# Editing a minibinder against a DUF4279 domain-containing protein

The target was a DUF4279 domain-containing protein from Xanthomonadaceae.

Target sequence: MMSSEPHLTSDNFCSIAIYLYGNSISLESVSALLGLTPTRSRNRGDVRVTSSGSEVVQKIGFWEYRVKVNVDQASSSLFELMDLVKCDSLLGQAGIEKAELDIFVPLESGDSESGFSMEMPSGFLARLSKLGFDVVVTSR

Starting minibinder: MATITVQIGLEPFEFKVKEEDVEKAIAAIEELRDESPLPVSVSYDEEGLKNPENRRRIRDAALAR

This is the structural model for those sequences.
């Protein structure tokens, strides 16, 4: 029964993230508002030590929910992620001052001959704007 | 003693370093840079970091791809 076939999961990944920021952001309130457990979050003033021993201070509160997705399913994964967000607006709630939808496509991700494509219909864009999102797309 | 600010997207991070310990600063910048896909920039107080080569190395660490 144990198959000798190669692992067939997608080799080509990108990531999609909700980033929320605020000088007085309430991480517990954000998590409750969205009904999500963040993948990373930090309070303003949190200190961590790098492997080289530097003490790094967080200068603004930060809340992240990030998913790694197959590039072939980037659009559907984006829609599914945004379906988890049930509120109409984010800014000004829970101390949220800034909201970003981050899309990261590593240059090594995907066959360069196949390219990367992501669709954002006008109704979806209108919803992102009403929620308060800026969209950041990075490829490197 | 210099204060280094690393900006990743809209998220600033701050640490302090003596100029003789610039290797620690470079390592810290690289570690922070590698945690995020977002654009990175760095700034520092010029009086705390006077050596032009060290300034160049700090900037290069933030911009390396």
């Amino acid at each position: 029964m144990m198959s000798s076939e190669p692992h067939l999961t997608s080799d080509n990944f990108c990531s999609i993230a909700i980033y929320l920021y605020g000088n007085s952001i309430s991480l517990e309130s954000v998590s409750a508002l969205l009904g999500l457990t963040p993948t990373r979050s930090r309070n303003r003033g949190d200190v961590r030590v790098t492997s080289s021993g530097s003490e790094v201070v967080q200068k603004i509160g930060f809340w992240e929910y990030r998913v790694k997705v197959n590039v072939d399913q980037a659009s559907s994964s984006l829609f599914e992620l945004m379906d988890l967000v049930k509120c109409d607006s984010l800014l000004g709630q829970a101390g949220i001052e800034k909201a970003e939808l981050d899309i990261f496509v590593p240059l090594e991700s995907g066959d360069s001959e196949s390219g990367f494509s992501m669709e954002m219909p006008s109704g979806f864009l209108a919803r992102l704007s009403k929620l308060g999102f800026d969209v950041v797309v990075t490829s490197r | 003693m210099a204060t280094i600010t690393v900006q990743i997207g809209l998220e600033p991070f701050e640490f302090k370093v003596k100029e003789e310990d610039v290797e620690k600063a470079i390592a810290a910048i690289e570690e922070l840079r590698d945690e995020s896909p977002l654009p990175v920039s760095v700034s520092y107080d010029e009086e705390g970091l006077k050596n032009p080569e060290n300034r160049r190395r700090i900037r290069d660490a933030a911009l390396a791809r």

All structures and binding effects described here were computed rather than observed.

Design 1. Lys24Asn/Glu35Ala was predicted to be highly unfavorable for binding. In the binder's first helix, Lys24 had made a backbone hydrogen bond to target Ser52, and Glu35 a salt bridge to target Arg48. The variant had no reliable binding pose, perhaps because alanine cannot pair with arginine.

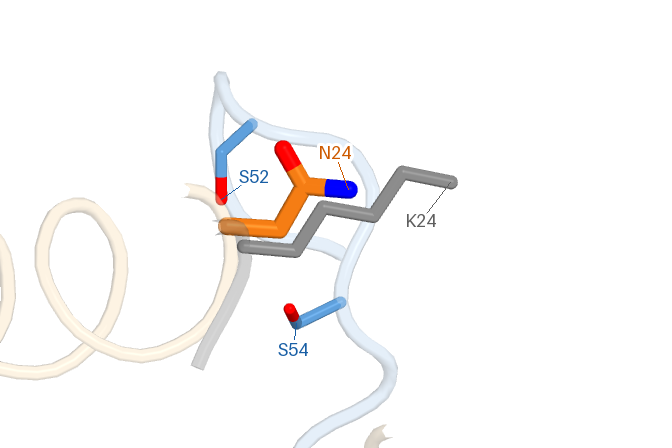
Lys24Asn near target Ser52 and Ser54, with the old side chain gray, the new one orange and target residues blue. Throughout, dashed lines are the polar contacts of just the one model drawn; the description keeps to bonds found in a majority of the models.

Design 2. Ala27Leu/Leu32Glu, in the same helix, strongly disfavored modelled binding relative to the parent sequence, the best design so far. Ala27 had only grazed target Ser52, while Leu32 had packed against target Val56. No dependable complex emerged; a charge beside that nonpolar valine may have been costly.

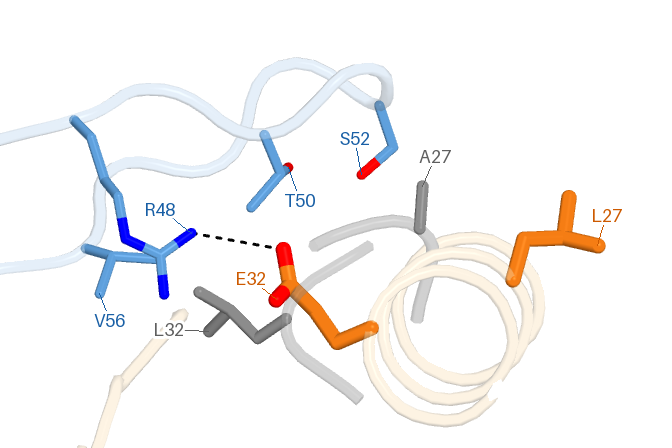
Leu32Glu and Ala27Leu with target Arg48, Thr50, Ser52 and Val56.

Design 3. The Phe15Gln/Leu32Thr variant performed far worse than the parent sequence in the predictions. Phe15, on the binder's second strand, had covered target Ser54 and Val56. Both edits made Val56's neighbors more polar, which may explain why the binder could not be placed with confidence.

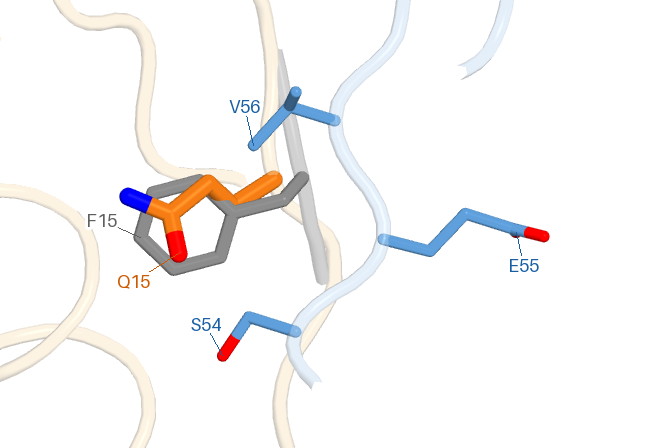
Phe15Gln with target Ser54, Glu55 and Val56.

Design 4. With Pro12Glu/Leu38Lys, the binder's predicted hold became tighter. In a binder loop, Lys38 kept leucine's packing on target Tyr19 and Asp102, lost a backbone hydrogen bond to Arg140, and added salt bridges to Glu100 and Asp102. Strand residue 12 kept its backbone pairing with target Lys59 but left Ile60. Matching the acidic patch probably helped, though neither edit was tested alone. This became the parent sequence.

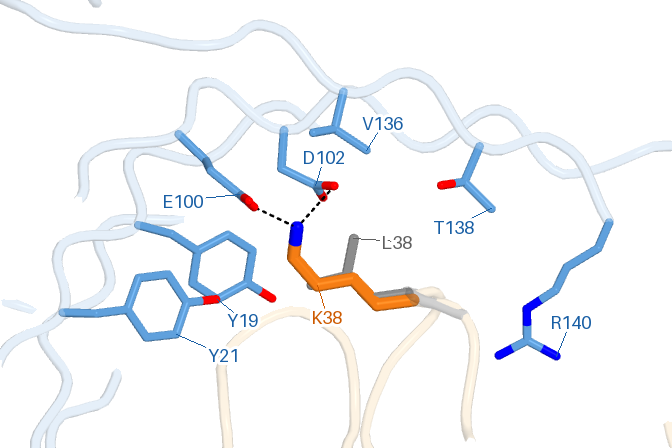
Leu38Lys with target Tyr19, Glu100, Asp102 and Arg140.

Design 5. Phe13Leu/Leu32Glu sharply lowered computed affinity. On the binder's strand, Leu13 still packed against target Val56 and Gln58. Glu32, however, left Val56 for a salt bridge with target Arg48, while binder Glu35 lost its own. The variant apparently sacrificed nonpolar packing merely to exchange one ion pair for another.

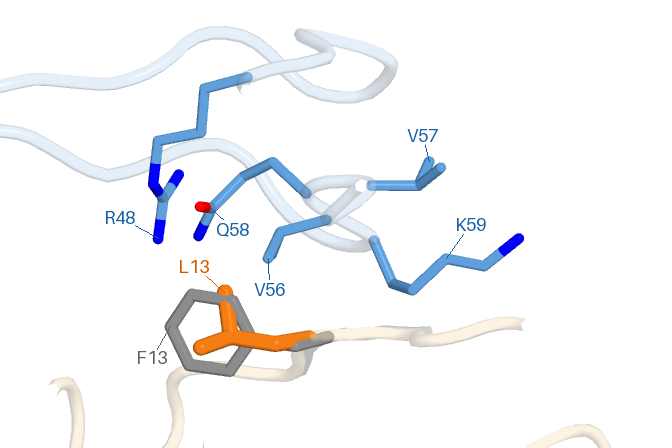
Phe13Leu with target Arg48, Val56 and Gln58.

Design 6. Phe15Ser/Ala28Leu produced much looser predicted binding than the parent sequence. The binder's new serine hydrogen-bonded to the backbone of target Glu55 but no longer covered Val56. Helix residue 28 shifted from target Thr50 to Val56, and binder Lys24 lost its bond to target Ser52. The added leucine seemingly could not replace the ring.

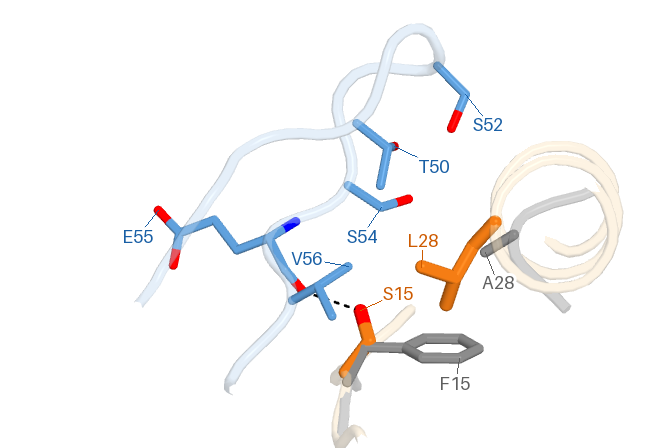
Ala28Leu and Phe15Ser with target Thr50, Glu55 and Val56.

Design 7. Glu14Lys/Phe15Tyr was highly unfavorable in the model. Binder Glu14 had paired its backbone with target Val57 and its charge with Lys59. Lysine would repel that partner, and tyrosine would bring a hydroxyl toward the Val56 patch. With no trustworthy pose, both explanations remained conjecture.

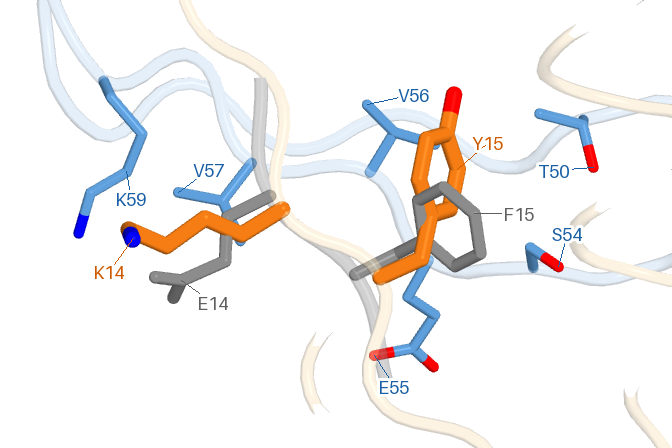
Glu14Lys and Phe15Tyr, laid onto the earlier design's pose, with target Val56, Val57 and Lys59.

Design 8. Glu35Gln/Pro37Val/Pro39Phe strongly disfavored predicted binding and left the pose uncertain. Glutamine removed the charge facing target Arg48. In the binder's loop, Pro37 had packed on target Phe104 and hydrogen-bonded through its backbone to Arg140, while Pro39 had brushed Thr138. Losing both prolines may have relaxed a useful loop shape.

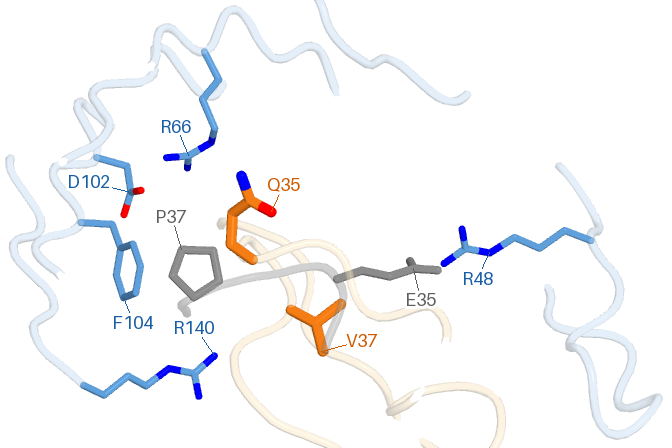
Glu35Gln and Pro37Val, laid onto the earlier design's pose, with target Arg48, Phe104 and Arg140.

Design 9. The Glu12Arg/Lys24Gln variant was predicted to perform on par with the parent sequence, which was retained. Binder Arg12 kept the backbone pairing with target Lys59, suggesting that charge mattered little there. Gln24 added hydrogen bonds along target Ser52, Gly53 and Ser54 without evident net benefit.

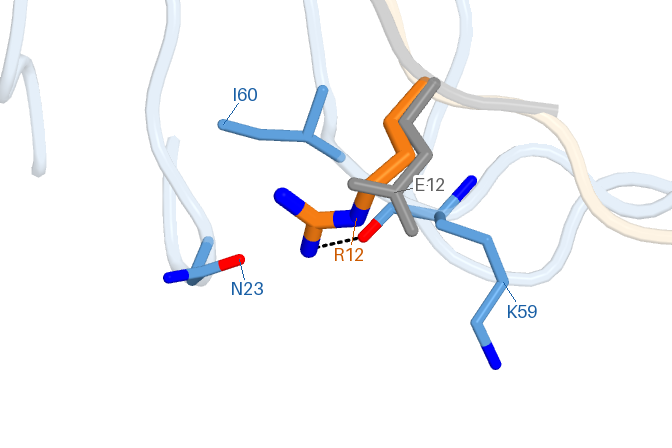
Glu12Arg with target Asn23, Lys59 and Ile60.

Design 10. With Leu10Phe/Glu31Lys, the modelled hold became far looser, and no convincing pose remained. Binder loop residue Leu10 had rested on target Tyr21, Lys98 and Glu100. Helix residue Glu31 had packed on target Thr50 and hydrogen-bonded to the backbone and side chain of Ser51. Lysine's side chain cannot accept such bonds, a plausible contributor.

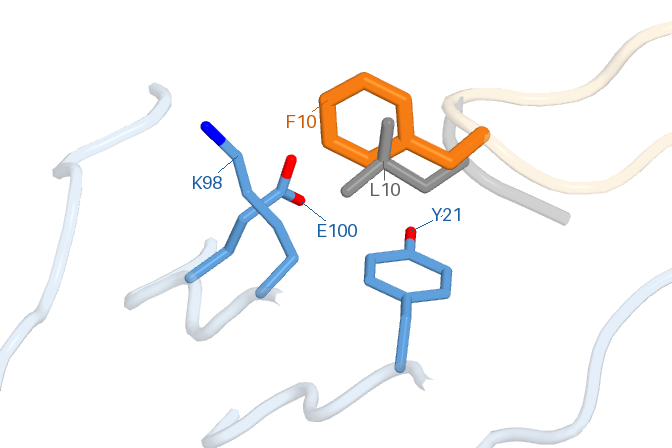
Leu10Phe with target Tyr21, Lys98 and Glu100.

Design 11. Glu12Asp/Glu14Met/Glu35Met greatly lowered predicted affinity. The binder's strand pairing survived, and Asp12 kept the old contacts. The methionines packed against target Lys59 and Arg48, respectively, but could not form the glutamates' salt bridges. Packing thus seemed a poor substitute for charge.

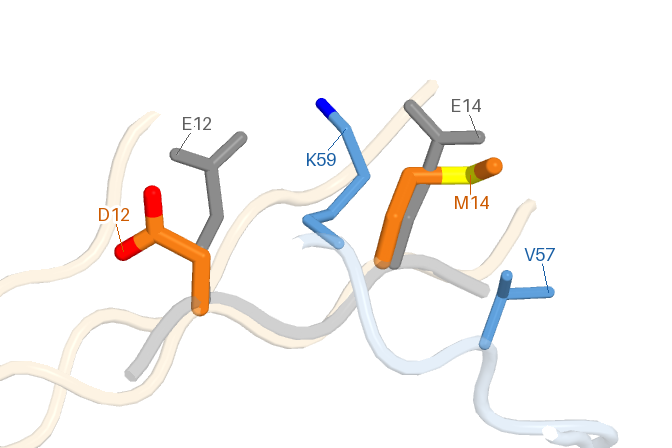
Glu14Met and Glu12Asp with target Val57 and Lys59.

Design 12. Glu12Arg/Ser36Asp produced computed binding roughly equivalent to that of the parent sequence, which stayed in place. Arg12 again preserved the strand contacts. Binder loop residue 36, previously marginal, gained a hydrogen bond to target Tyr19 and a salt bridge to Arg40, but nearby Glu64 on the target may have offset these through repulsion.

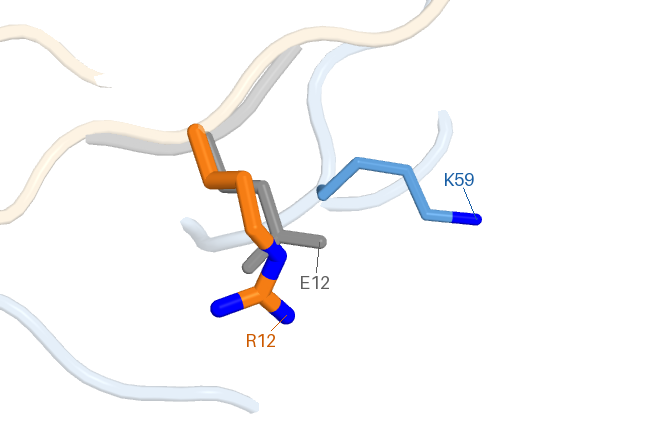
Glu12Arg with target Lys59.

Design 13. Leu10Met/Glu14Ser/Pro37Val was predicted to be highly unfavorable. It altered the binder's packing on target Tyr21, removed the acid facing Lys59, and replaced the proline on Phe104. No credible complex resulted, and the three effects could not be separated.

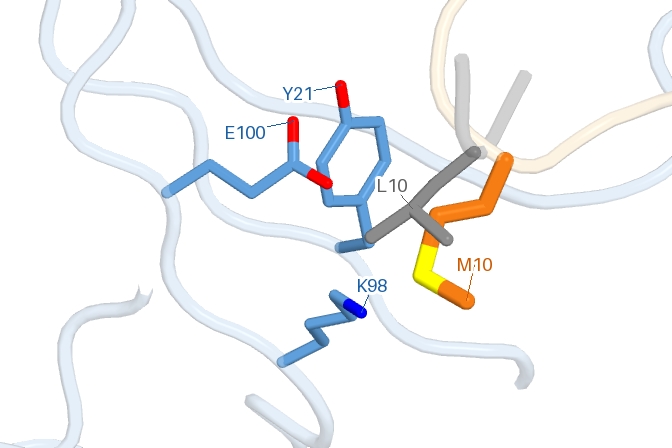
Leu10Met with target Tyr21, Lys98 and Glu100.

Design 14. Leu10Gly/Asp34Ala favored binding in the model. Binder Gly10 gave up leucine's packing for a backbone hydrogen bond to target Tyr21, while helix residue 34 had no persistent target contact before or after. Binder Glu35 gained a salt bridge to target Arg40, and Lys38 lost its packing on target Asp102. These contacts did not clearly explain the gain. Both edits entered the parent sequence.

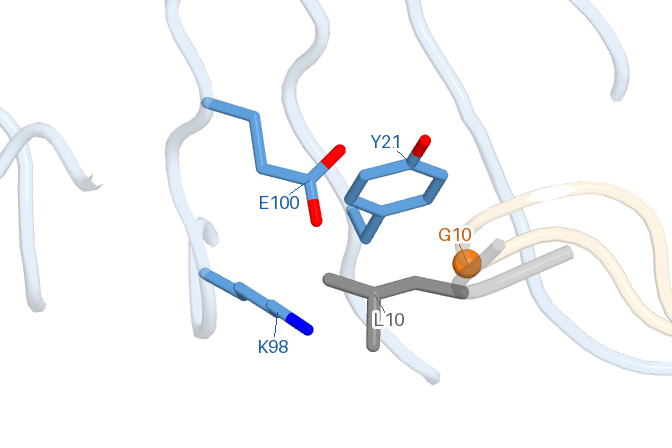
Leu10Gly with target Tyr21, Lys98 and Glu100.

Design 15. The Phe15Leu/Lys38Ile variant performed worse than the parent sequence in the predictions. Binder Leu15 reached target Val56 but not Ser54. Ile38, unable to form salt bridges with target Glu100 and Asp102, packed instead on Phe104, which binder Pro37 vacated. The result was consistent with a preference for positive charge at position 38.

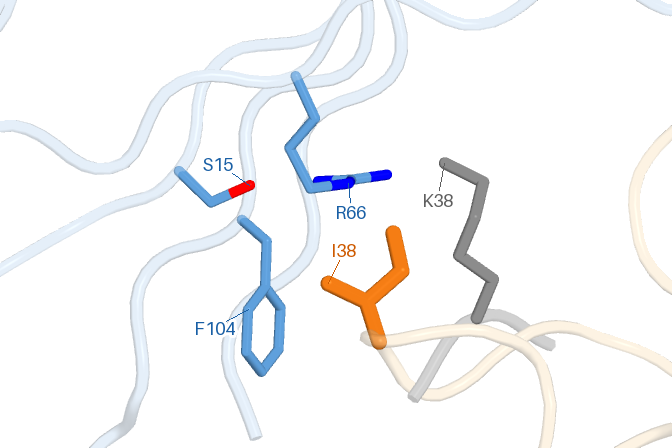
Lys38Ile, with the old binder laid onto the new pose, near target Ser15, Arg66 and Phe104.

Design 16. With Glu11Met/Phe13Leu/Phe15Gly, the predicted hold became looser. On the binder's strand, Met11 packed on target Gln58 and Phe62 but forfeited glutamate's salt bridge to Arg40 and hydrogen bond to Gln58. Leu13 kept its predecessor's partners, whereas Gly15 lost the packing on target Ser54 and Val56. The losses at either 11 or 15 could have contributed.

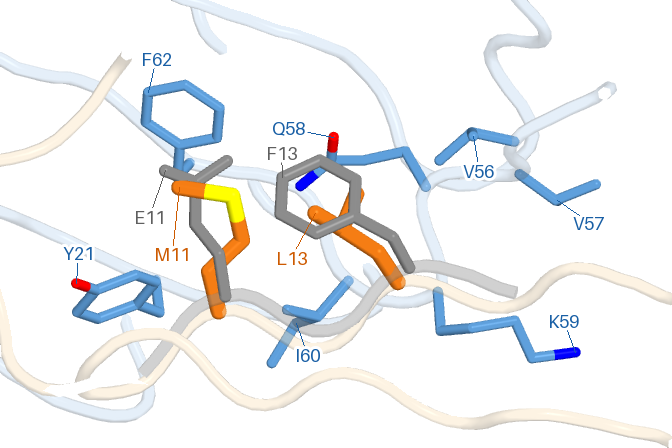
Glu11Met and Phe13Leu with target Val56, Gln58 and Phe62.

Design 17. Phe15Leu/Glu31Leu sharply lowered modelled affinity. Binder Leu15 again missed target Ser54, and Leu31 lost the hydrogen bonds to Ser51 and scarcely reached Thr50. Binder Lys24 also left target Ser52. The drop exceeded that of design 15, which shared Phe15Leu, suggesting that Glu31 helped anchor this serine-rich turn.

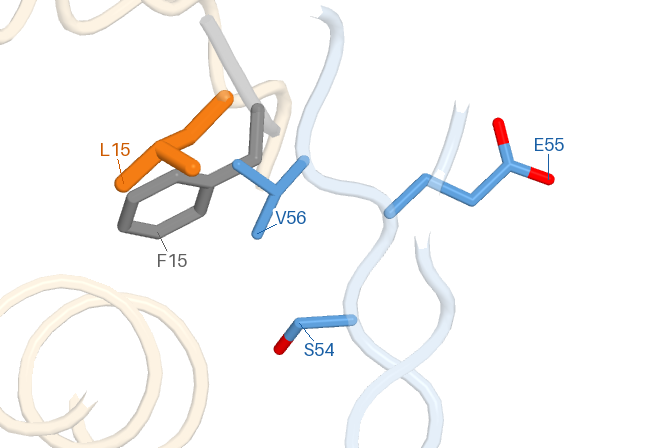
Phe15Leu with target Ser54, Glu55 and Val56.

Design 18. Glu35Asn/Pro37Glu produced looser predicted binding than the parent sequence. Binder Asn35, shorter and neutral, lost the salt bridges to target Arg40 and Arg48. Glu37 stayed on target Phe104 and made a backbone hydrogen bond to Arg140, but left Arg66. The missing ion pairs were a likely cost.

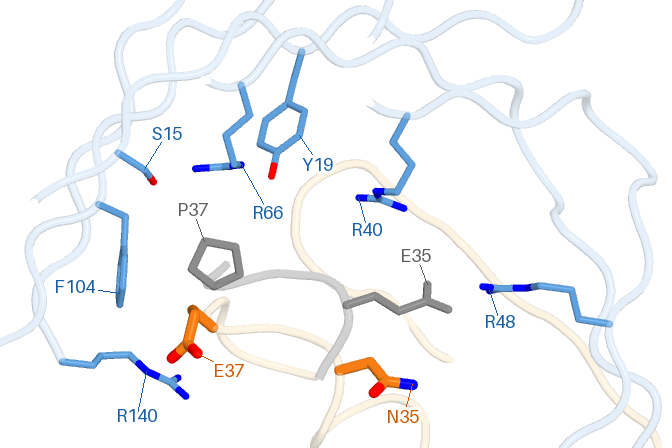
Pro37Glu and Glu35Asn with target Arg40, Arg48, Arg66, Phe104 and Arg140.

Design 19. Gly10Leu/Phe13Asn/Arg56Glu was predicted to be favorable. Binder Leu10 traded glycine's hydrogen bond for packing on target Tyr21 and Lys98. Asn13 stayed against target Val56, left Gln58 and gained a hydrogen bond to Arg48, suiting a site between nonpolar and charged groups. Binder residue 56, in the second helix, had no lasting target contact in either form. Binder Glu11 switched its hydrogen bond from target Gln58 to Tyr19, and Glu35 exchanged target Arg40 for Arg42. No single edit could be credited, and all three were kept.

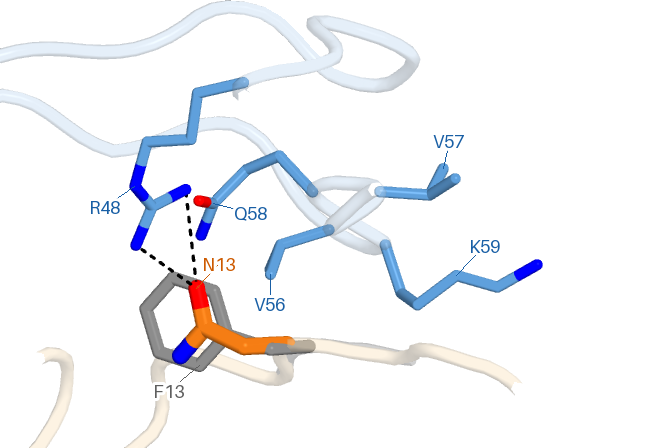
Phe13Asn with target Arg48, Val56 and Gln58.

Design 19 was the best overall, with a confidently modelled interface and far better predicted binding than the start. Its net edits were Pro12Glu/Phe13Asn/Asp34Ala/Leu38Lys/Arg56Glu.

Final sequence: MATITVQIGLEENEFKVKEEDVEKAIAAIEELRAESPKPVSVSYDEEGLKNPENRERIRDAALAR

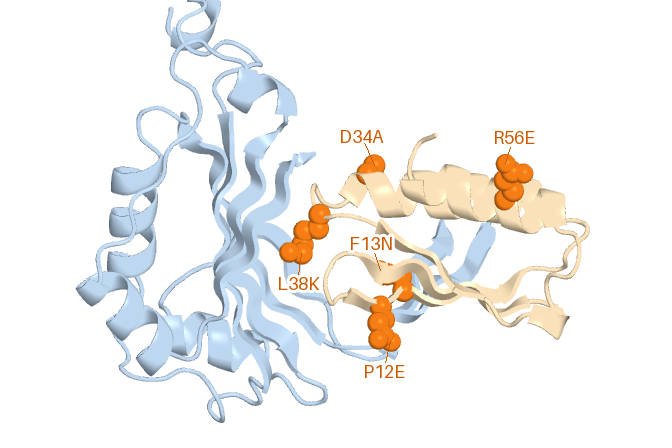
The final complex, with the target pale blue, the binder pale orange and side chains that differ from the start as orange spheres.

For this target, the predictions favored a binder strand pairing through residues 12 and 14 with target Lys59 and Val57, with Phe15 and Leu32 covering target Val56. They favored glutamates at binder positions 11 (facing target Arg40), 14 (Lys59), 31 (Ser51) and 35 (Arg48 and a neighboring arginine). In the binder's loop, they favored Pro37 against target Phe104 and Lys38 beside Glu100 and Asp102. Position 12 accepted either charge, position 10 accepted leucine or glycine, and position 13 accommodated asparagine.

Because edits always came in groups, these preferences remain inferences. The predictions argued against replacing Phe15 or Pro37, making position 32 polar, and neutralizing or reversing the charges at 11, 14, 31, 35 and 38.